# Designing a minibinder for a Chloroflexota acyl-CoA thioesterase

The target is an acyl-CoA thioesterase from Chloroflexota, or possibly one domain of it. Its site combines a strand edge with neighbouring helices and loops, offering backbone, nonpolar and charged groups.

Target sequence: MRFAETDAMGVVHHSAYIVWFEAARVAWMEAIGLPYAEFAASGHHFSVTGLRGEYRAPARFGDVVRVTASLSQLRSRQVTFEYTVTHAETGQLLMTGATDHICVDLEGKMTRIPDVFVERIRSGIEKLAAGHP

Starting binder, 91 residues: QNLVLLALGPELTRRERRAVERLVAEFRRRLAERGYRIILAKPEPPPDAPGDDGPYAYLVVVEVPDVAAGREAIREFYRLAREELEAVANQ

Here is the predicted structure of the unmutated complex.
């Protein structure tokens, strides 16, 4: 039997930052009061249509990183998230990035974000800014 | 938010993959007692075909309030992993 230990295994491959972005979006949706699972249960998904980022410095498995996600654009059918990843101990900037998404239905067809969810997102952003995470 | 990326594998056996589910469930309970939580847990790459036993890693992302909590979560995860995976290996 064996298993891997992340601290001993070395540098995080740059593709792992996409996983951090995904985790940050999930956490952001929960923080604003619209958990992604609830959004998905309504028959809608945010499908990634674009990804960009700049790698500044490496991270290692087992590092504690701080990821900040924010919604930089909310349109009727599209959203954009922006991210910053820093090393939590040193404050070193590790990466910045963004993802673009369209809202799709269960068949994958682009659709409007339901107005009820748009309002929850806007209200949740306002509450989050006032409450400070 | 403060996040820790944890991994098991690669090359998890079929028995080990089943044990990982118990490991993750127990880890989630222990984290909840401290107010920490798993944001994402999934195999990598996802299984694509029935009966595919190819090498897998299992990735876990934990949200923690600070660095000390992150180190605690790392230690706890790998302690549990040793317990669960050693039990599978003892035959």
């Amino acid at each position: 039997m064996r298993f891997a230990e992340t601290d001993a295994m070395g540098v995080v491959h740059h593709s792992a930052y996409i996983v951090w972005f995904e985790a940050a979006r999930v956490a952001w949706m929960e923080a604003i009061g619209l958990p992604y699972a609830e959004f998905a249960a309504s028959g809608h998904h945010f499908s990634v249509t674009g990804l960009r980022g700049e790698y500044r410095a490496p991270a290692r498995f087992g590092d504690v990183v701080r990821v900040t996600a924010s919604l930089s654009q909310l349109r009727s059918r599209q959203v954009t998230f922006e991210y910053t990843v820093t090393h939590a101990e040193t404050g070193q900037l590790l990466m910045t990035g963004a993802t673009d998404h369209i809202c799709v239905d269960l068949e994958g067809k682009m659709t409007r974000i339901p107005d009820v969810f748009v309002e929850r997102i806007r209200s949740g952003i306002e509450k989050l800014a006032a409450g400070h995470p | 938010q403060n996040l820790v990326l944890l991994a098991l594998g690669p090359e998890l056996t079929r028995r080990e993959r089943r044990a990982v589910e118990r490991l993750v469930a127990e880890f989630r309970r222990r984290l909840a007692e401290r107010g920490y939580r798993i944001i994402l847990a999934k195999p990598e790459p996802p299984p694509d075909a029935p009966g595919d036993d190819g090498p897998y890693a299992y990735l876990v992302v934990v949200e923690v309030p600070d660095v000390a909590a992150g180190r605690e979560a790392i230690r706890e995860f790998y302690r549990l992993a040793r317990e669960e995976l050693e039990a599978v290996a003892n035959q």

All structures and binding effects here are computed, not measured. Each trial is compared with the reference, the best design so far.

## Trial 1: Arg71Ile

What happens when isoleucine replaces this arginine in the binder's second helix?

Prediction: The change is predicted to be harmful. Arg71 forms a salt bridge with target Glu89, which isoleucine cannot do. That loss may be responsible, although the variant cannot be placed reliably on the target. The starting design remains the reference.

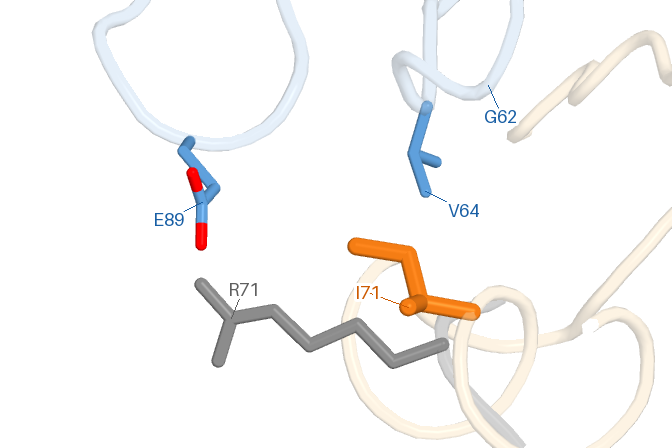
Arg71Ile overlaid on the reference pose near target Glu89, with the old side chain gray, the new orange and target residues blue. Each close-up shows one of several predicted models, with close polar atoms joined by dashes; some don't hold up in repeat predictions, and the text doesn't count them.

## Trial 2: Gln1Met

How does methionine fare at the start of the binder's first strand?

Prediction: It comes out far ahead. Position 1 keeps its backbone hydrogen bond to target Val67 and now rests against target Ala23 and Ala24, although binder Ile74 leaves target Gly62. A flexible, nonpolar chain probably suits the alanines better than a polar amide. This becomes the reference.

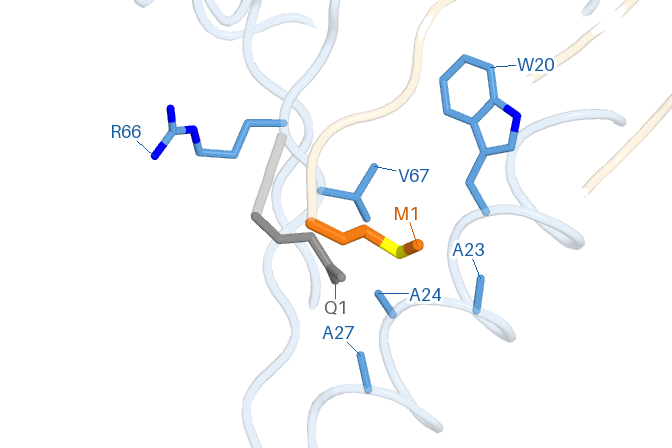
Gln1Met beside target Ala23, Ala24 and Val67.

## Trial 3: Asn2Arg, Leu8Ala, Thr13Ala

What if the first strand takes arginine and alanine, with another alanine in the following loop?

Prediction: A much weaker binder is expected. The original residues only graze the target: Asn2 around target Val64, Leu8 at target Phe3 and Thr13 at target Arg2. The variant has no dependable placement, so contacts leave the drop unexplained. The reference stays.

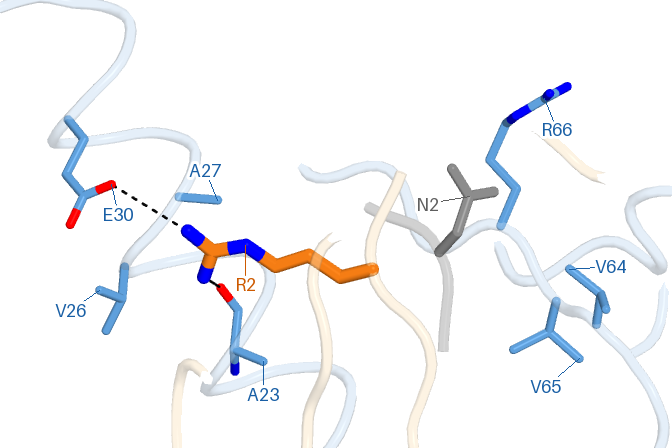
Asn2Arg with target Ala23, Glu30 and Arg66.

## Trial 4: Val4Leu

Does a longer nonpolar side chain in the first strand matter?

Prediction: Predicted affinity is higher. Valine only brushes target Asp63 and Val64, whereas leucine settles against that Val64, presumably through its extra reach. Binder Asn2 also gains contact there, and binder Ile74 returns to target Gly62. Leu4 is carried forward.

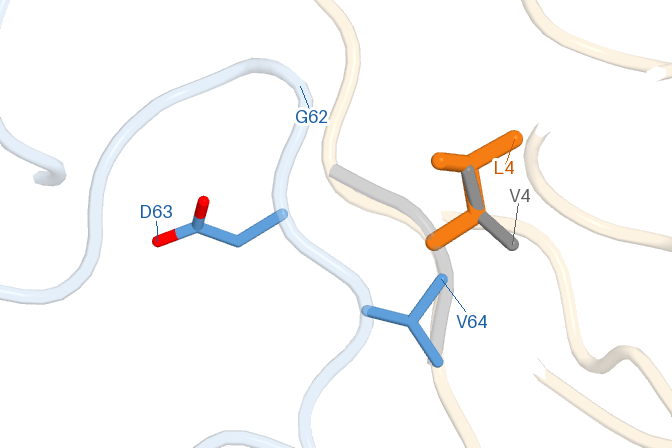
Val4Leu beside target Gly62, Asp63 and Val64.

## Trial 5: Met1Gln, Pro10Leu, Glu16Lys

What follows from restoring glutamine, adding a loop leucine and reversing a first-helix charge?

Prediction: The combination comes out behind. The binder shifts, and the backbone bond at position 1 moves from target Val67 to Ala69. Position 10 trades target Met9 for Phe3, while position 16 loses its salt bridge to target Arg2. Disturbed strand pairing may contribute, but no single change can be blamed. None is kept.

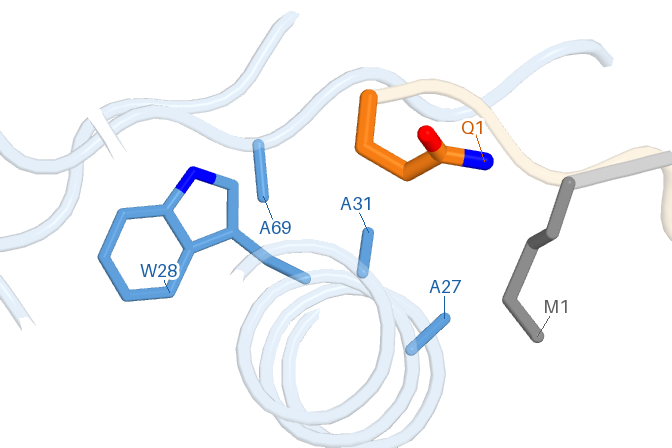
Met1Gln near target Trp28, Ala31 and Ala69, with the reference overlaid on the variant's pose.

## Trial 6: Met1Tyr

How does an aromatic ring do at the first position?

Prediction: Modelled affinity is much lower. Methionine lies against target Ala23 and Ala24, but the tyrosine variant finds no convincing arrangement. Its rigid, polar-tipped ring may fit that patch poorly. Met1 stays.

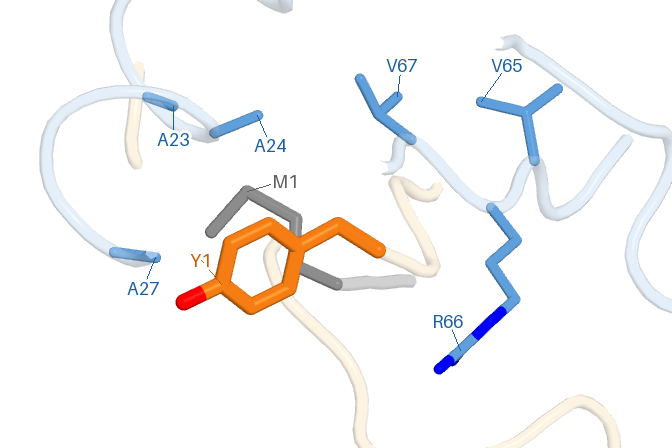
Met1Tyr overlaid on the reference pose near target Ala23 and Ala24.

## Trial 7: Glu16Thr

What does replacing this first-helix acid with threonine do?

Prediction: It is predicted to be very harmful. A salt bridge to target Arg2 gives way to contact with target Met1. New interactions elsewhere, including a bridge from binder Arg37 to target Glu30, do not compensate, suggesting that the original charge pair matters. Glu16 stays.

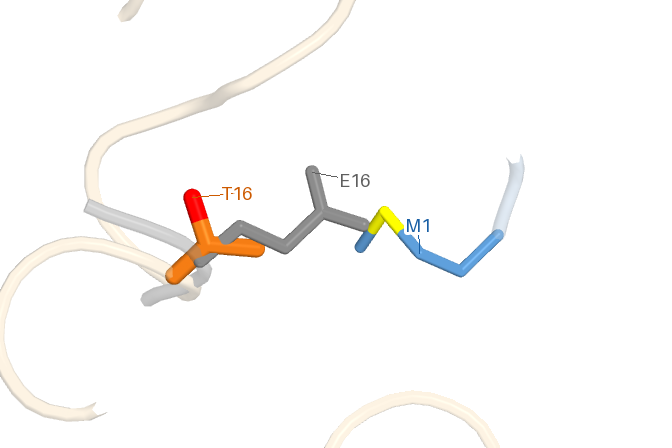
Glu16Thr near target Met1, with the reference overlaid on the variant's pose.

## Trial 8: Ala57Arg, Leu59Val, Ile74Arg

What if the third strand takes arginine and valine, and the second helix another arginine?

Prediction: A stronger binder is expected. Position 57 goes from skimming target Met9 to lying against target Phe61, which position 59 still touches. Arg74 keeps isoleucine's contact with target Gly62, adding a hydrogen bond to its backbone and a salt bridge to target Glu5. A long, positive side chain plausibly suits these partners, though the credit cannot be divided. All three changes enter the reference.

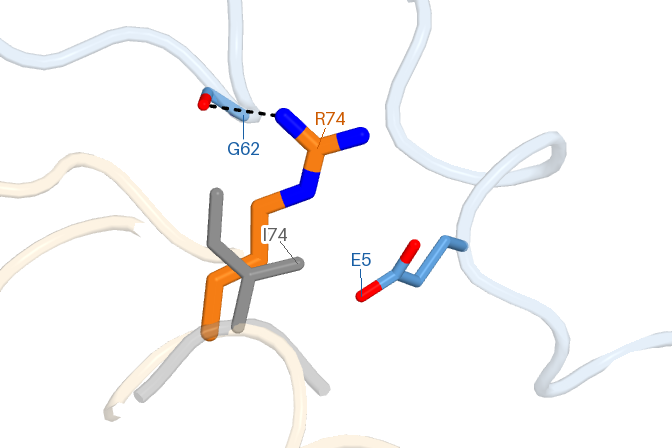
Ile74Arg with target Glu5 and Gly62.

## Trial 9: Val64Ala, Arg82Gln, Leu85Phe

How does a smaller loop residue combine with glutamine and phenylalanine in the second helix?

Prediction: The set comes out far behind. Binder position 64 loses its faint contact with target Val64, and binder Leu4 leaves that residue too. Position 82 moves from the fringe of target Phe3 to target Met1, while position 85 stays on that Phe3. Looser packing along the strand may contribute. The set is dropped.

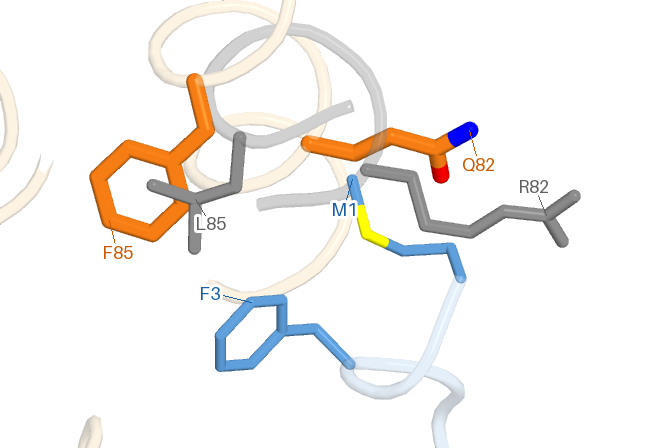
Arg82Gln and Leu85Phe near target Met1 and Phe3.

## Trial 10: Leu3Glu, Ala7Gln, Arg82Glu

What happens with a more polar first strand and a reversed second-helix charge?

Prediction: Computed affinity is far lower. Glu3 retains leucine's contacts with target Trp20 and Val67, and position 7 stays on target Phe61, while position 82 loses its light touch on target Phe3. Putting charged or polar groups against nonpolar ones probably sacrifices favorable interactions with water. The reference is unchanged.

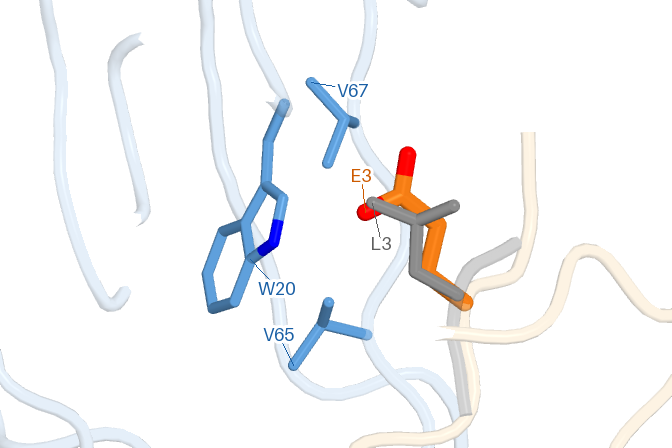
Leu3Glu beside target Trp20, Val65 and Val67.

## Trial 11: Leu6Ser

How does a small, polar residue fare midway along the first strand?

Prediction: A weaker binder is expected. Leucine hardly reaches target Phe61, and serine gains a hydrogen bond to the backbone of target Asp63. However, the binder shifts, and its Met1 loses target Ala23, Ala24 and Val67, which may outweigh the new bond. Leu6 stays.

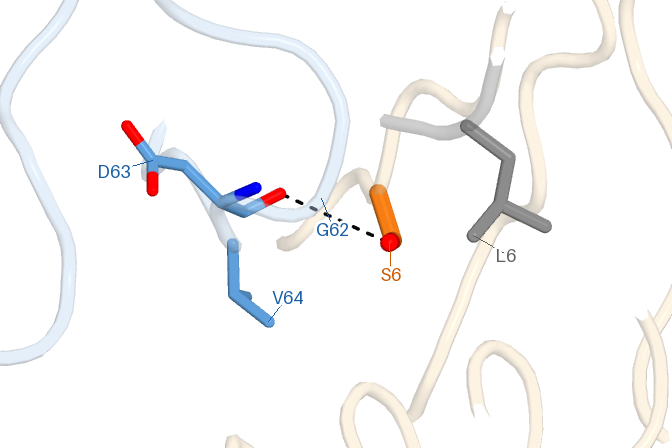
Leu6Ser near target Asp63, with the reference overlaid on the variant's pose.

## Trial 12: Leu5Asn, Val67Ala, Arg74Lys

What if asparagine enters the first strand, with alanine and lysine in the second helix?

Prediction: Together they are predicted to be harmless, with no clear gain. Asn5 keeps its backbone bonds and loses target Phe61 and Val65, but hydrogen-bonds to target Trp20, perhaps compensating. Ala67 still meets target Ala88 and Glu89, and Lys74, also positive, reproduces arginine's interactions. The reference stays.

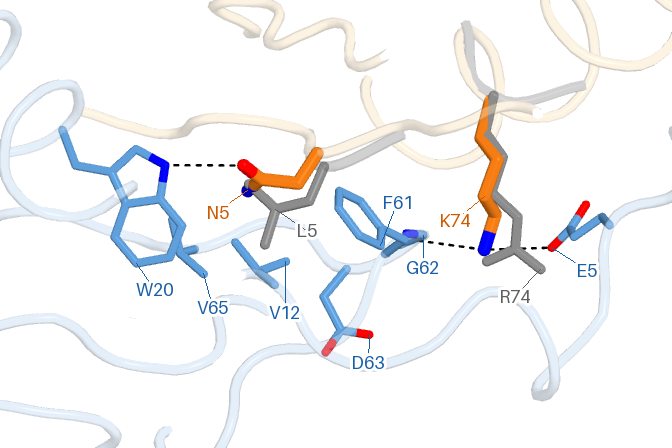
Leu5Asn and Arg74Lys with target Glu5, Trp20 and Gly62.

## Trial 13: Asn2Pro

What does proline do near the start of the first strand?

Prediction: Predicted affinity is about the same. Asparagine contacts target Val64 and hydrogen-bonds to target Arg66, whereas proline only brushes them, so those interactions appear dispensable. Asn2 is retained.

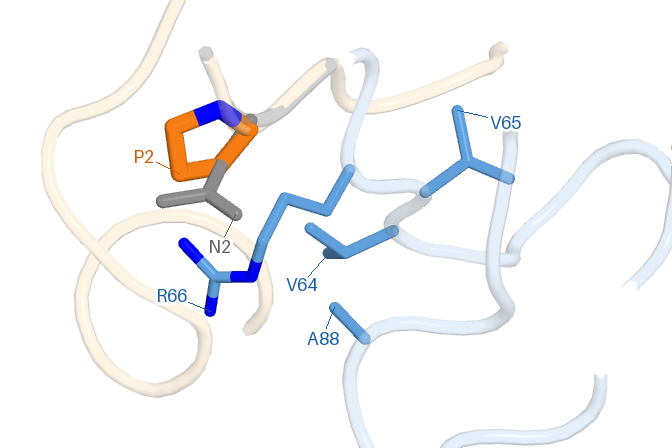
Asn2Pro beside target Val64 and Arg66.

## Trial 14: Leu5Phe, Arg74Glu, Tyr78Met

How does a first-strand ring combine with glutamate and methionine in the second helix?

Prediction: The variant comes out far behind. Phe5 adds contact with target Val12, but Glu74 loses the bridge to target Glu5 and the bond to target Gly62. Position 78 trades target Glu5 and Ala8 for Thr6. Repulsion between the glutamates is one possible cause. None is kept.

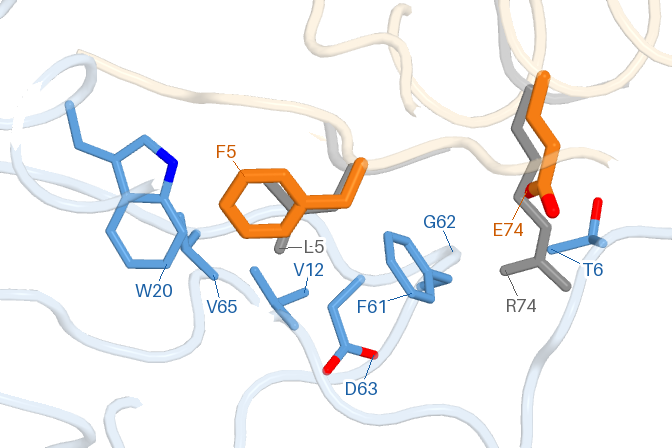
Leu5Phe and Arg74Glu with target Val12, Trp20 and Gly62.

## Trial 15: Asn2Pro, Leu5Phe, Leu85Phe

What if proline accompanies phenylalanines in the first strand and second helix?

Prediction: A much weaker binder is expected. Pro2 again makes only faint contacts, Phe5 additionally reaches target Val12 and Ala59, and Phe85 stays on target Phe3. Binder Arg74 loses its bridge to target Glu5. Since proline alone is tolerated, one or both rings may be too bulky. The reference stands.

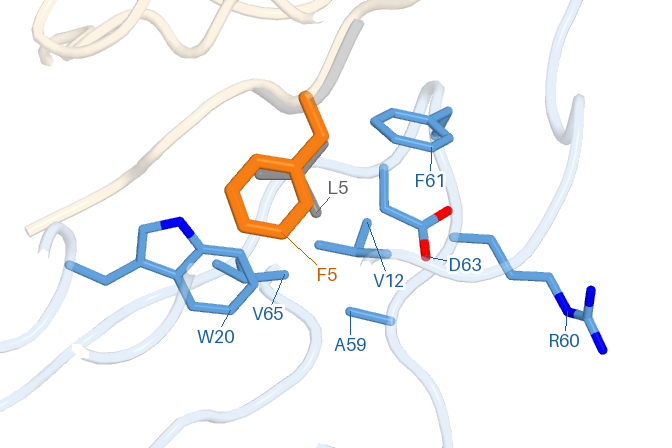
Leu5Phe among target Val12, Trp20, Ala59 and Phe61.

## Trial 16: Met1Gln

What happens when glutamine returns to the first position on its own?

Prediction: Modelled affinity is lower. The backbone bond to target Val67 survives, but the side chain leaves target Ala23 and Ala24 for Ala27. This supports the inference that methionine's nonpolar packing matters. Met1 stays.

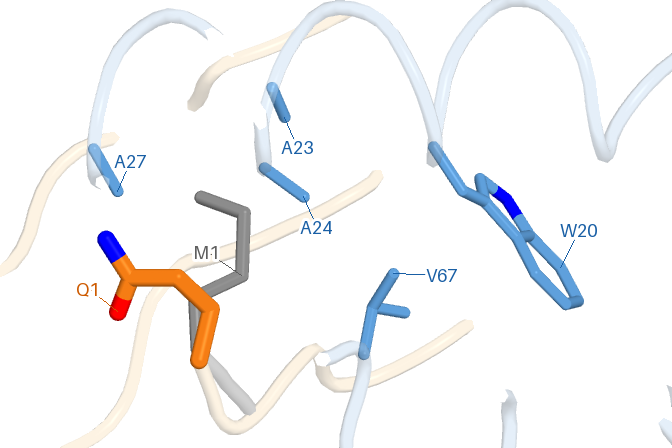
Met1Gln near target Ala23, Ala24, Ala27 and Val67.

## The final design and what the target wants

The best design, from trial 8, carries Gln1Met, Val4Leu, Ala57Arg, Leu59Val and Ile74Arg. It comes out far ahead of the start in the prediction, with a confidently modelled interface.

Final sequence: MNLLLLALGPELTRRERRAVERLVAEFRRRLAERGYRIILAKPEPPPDAPGDDGPYRYVVVVEVPDVAAGREARREFYRLAREELEAVANQ

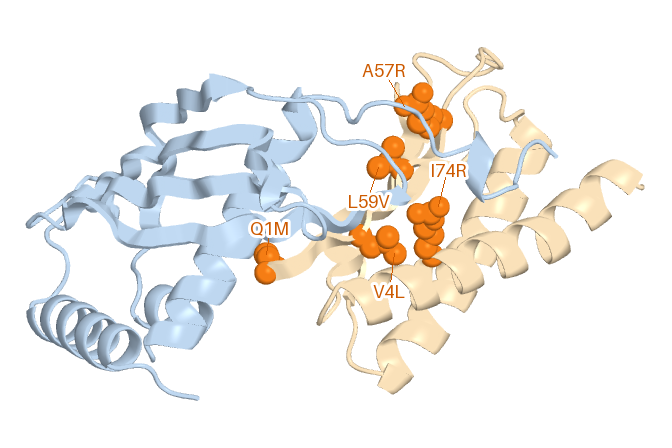
The final complex, with the target pale blue, the binder pale orange and side chains that differ from the start as orange spheres.

The predictions favor a first strand whose backbone pairs with the target between Gly62 and Val67. Its preferred side chains are nonpolar: Met1 on target Ala23 and Ala24, Leu3 on target Trp20 and Leu4 on target Val64. Binder Leu5, Ala7, Arg57 and Val59 gather around target Phe61. Position 2 accepts proline, and position 5 accepts asparagine in the combination tried.

Around that strand, they favor complementary charges: binder Glu16 for target Arg2, binder Arg71 for target Glu89, and arginine or lysine at binder position 74 for target Glu5.

They disfavor glutamine or tyrosine at binder position 1, serine at 6, threonine at 16 and isoleucine at 71. Acids at 3 or 74 and phenylalanine at 5 or 85 also look risky, though they appear only alongside other changes. Added contacts seem to count for little when strand pairing or an existing salt bridge is lost.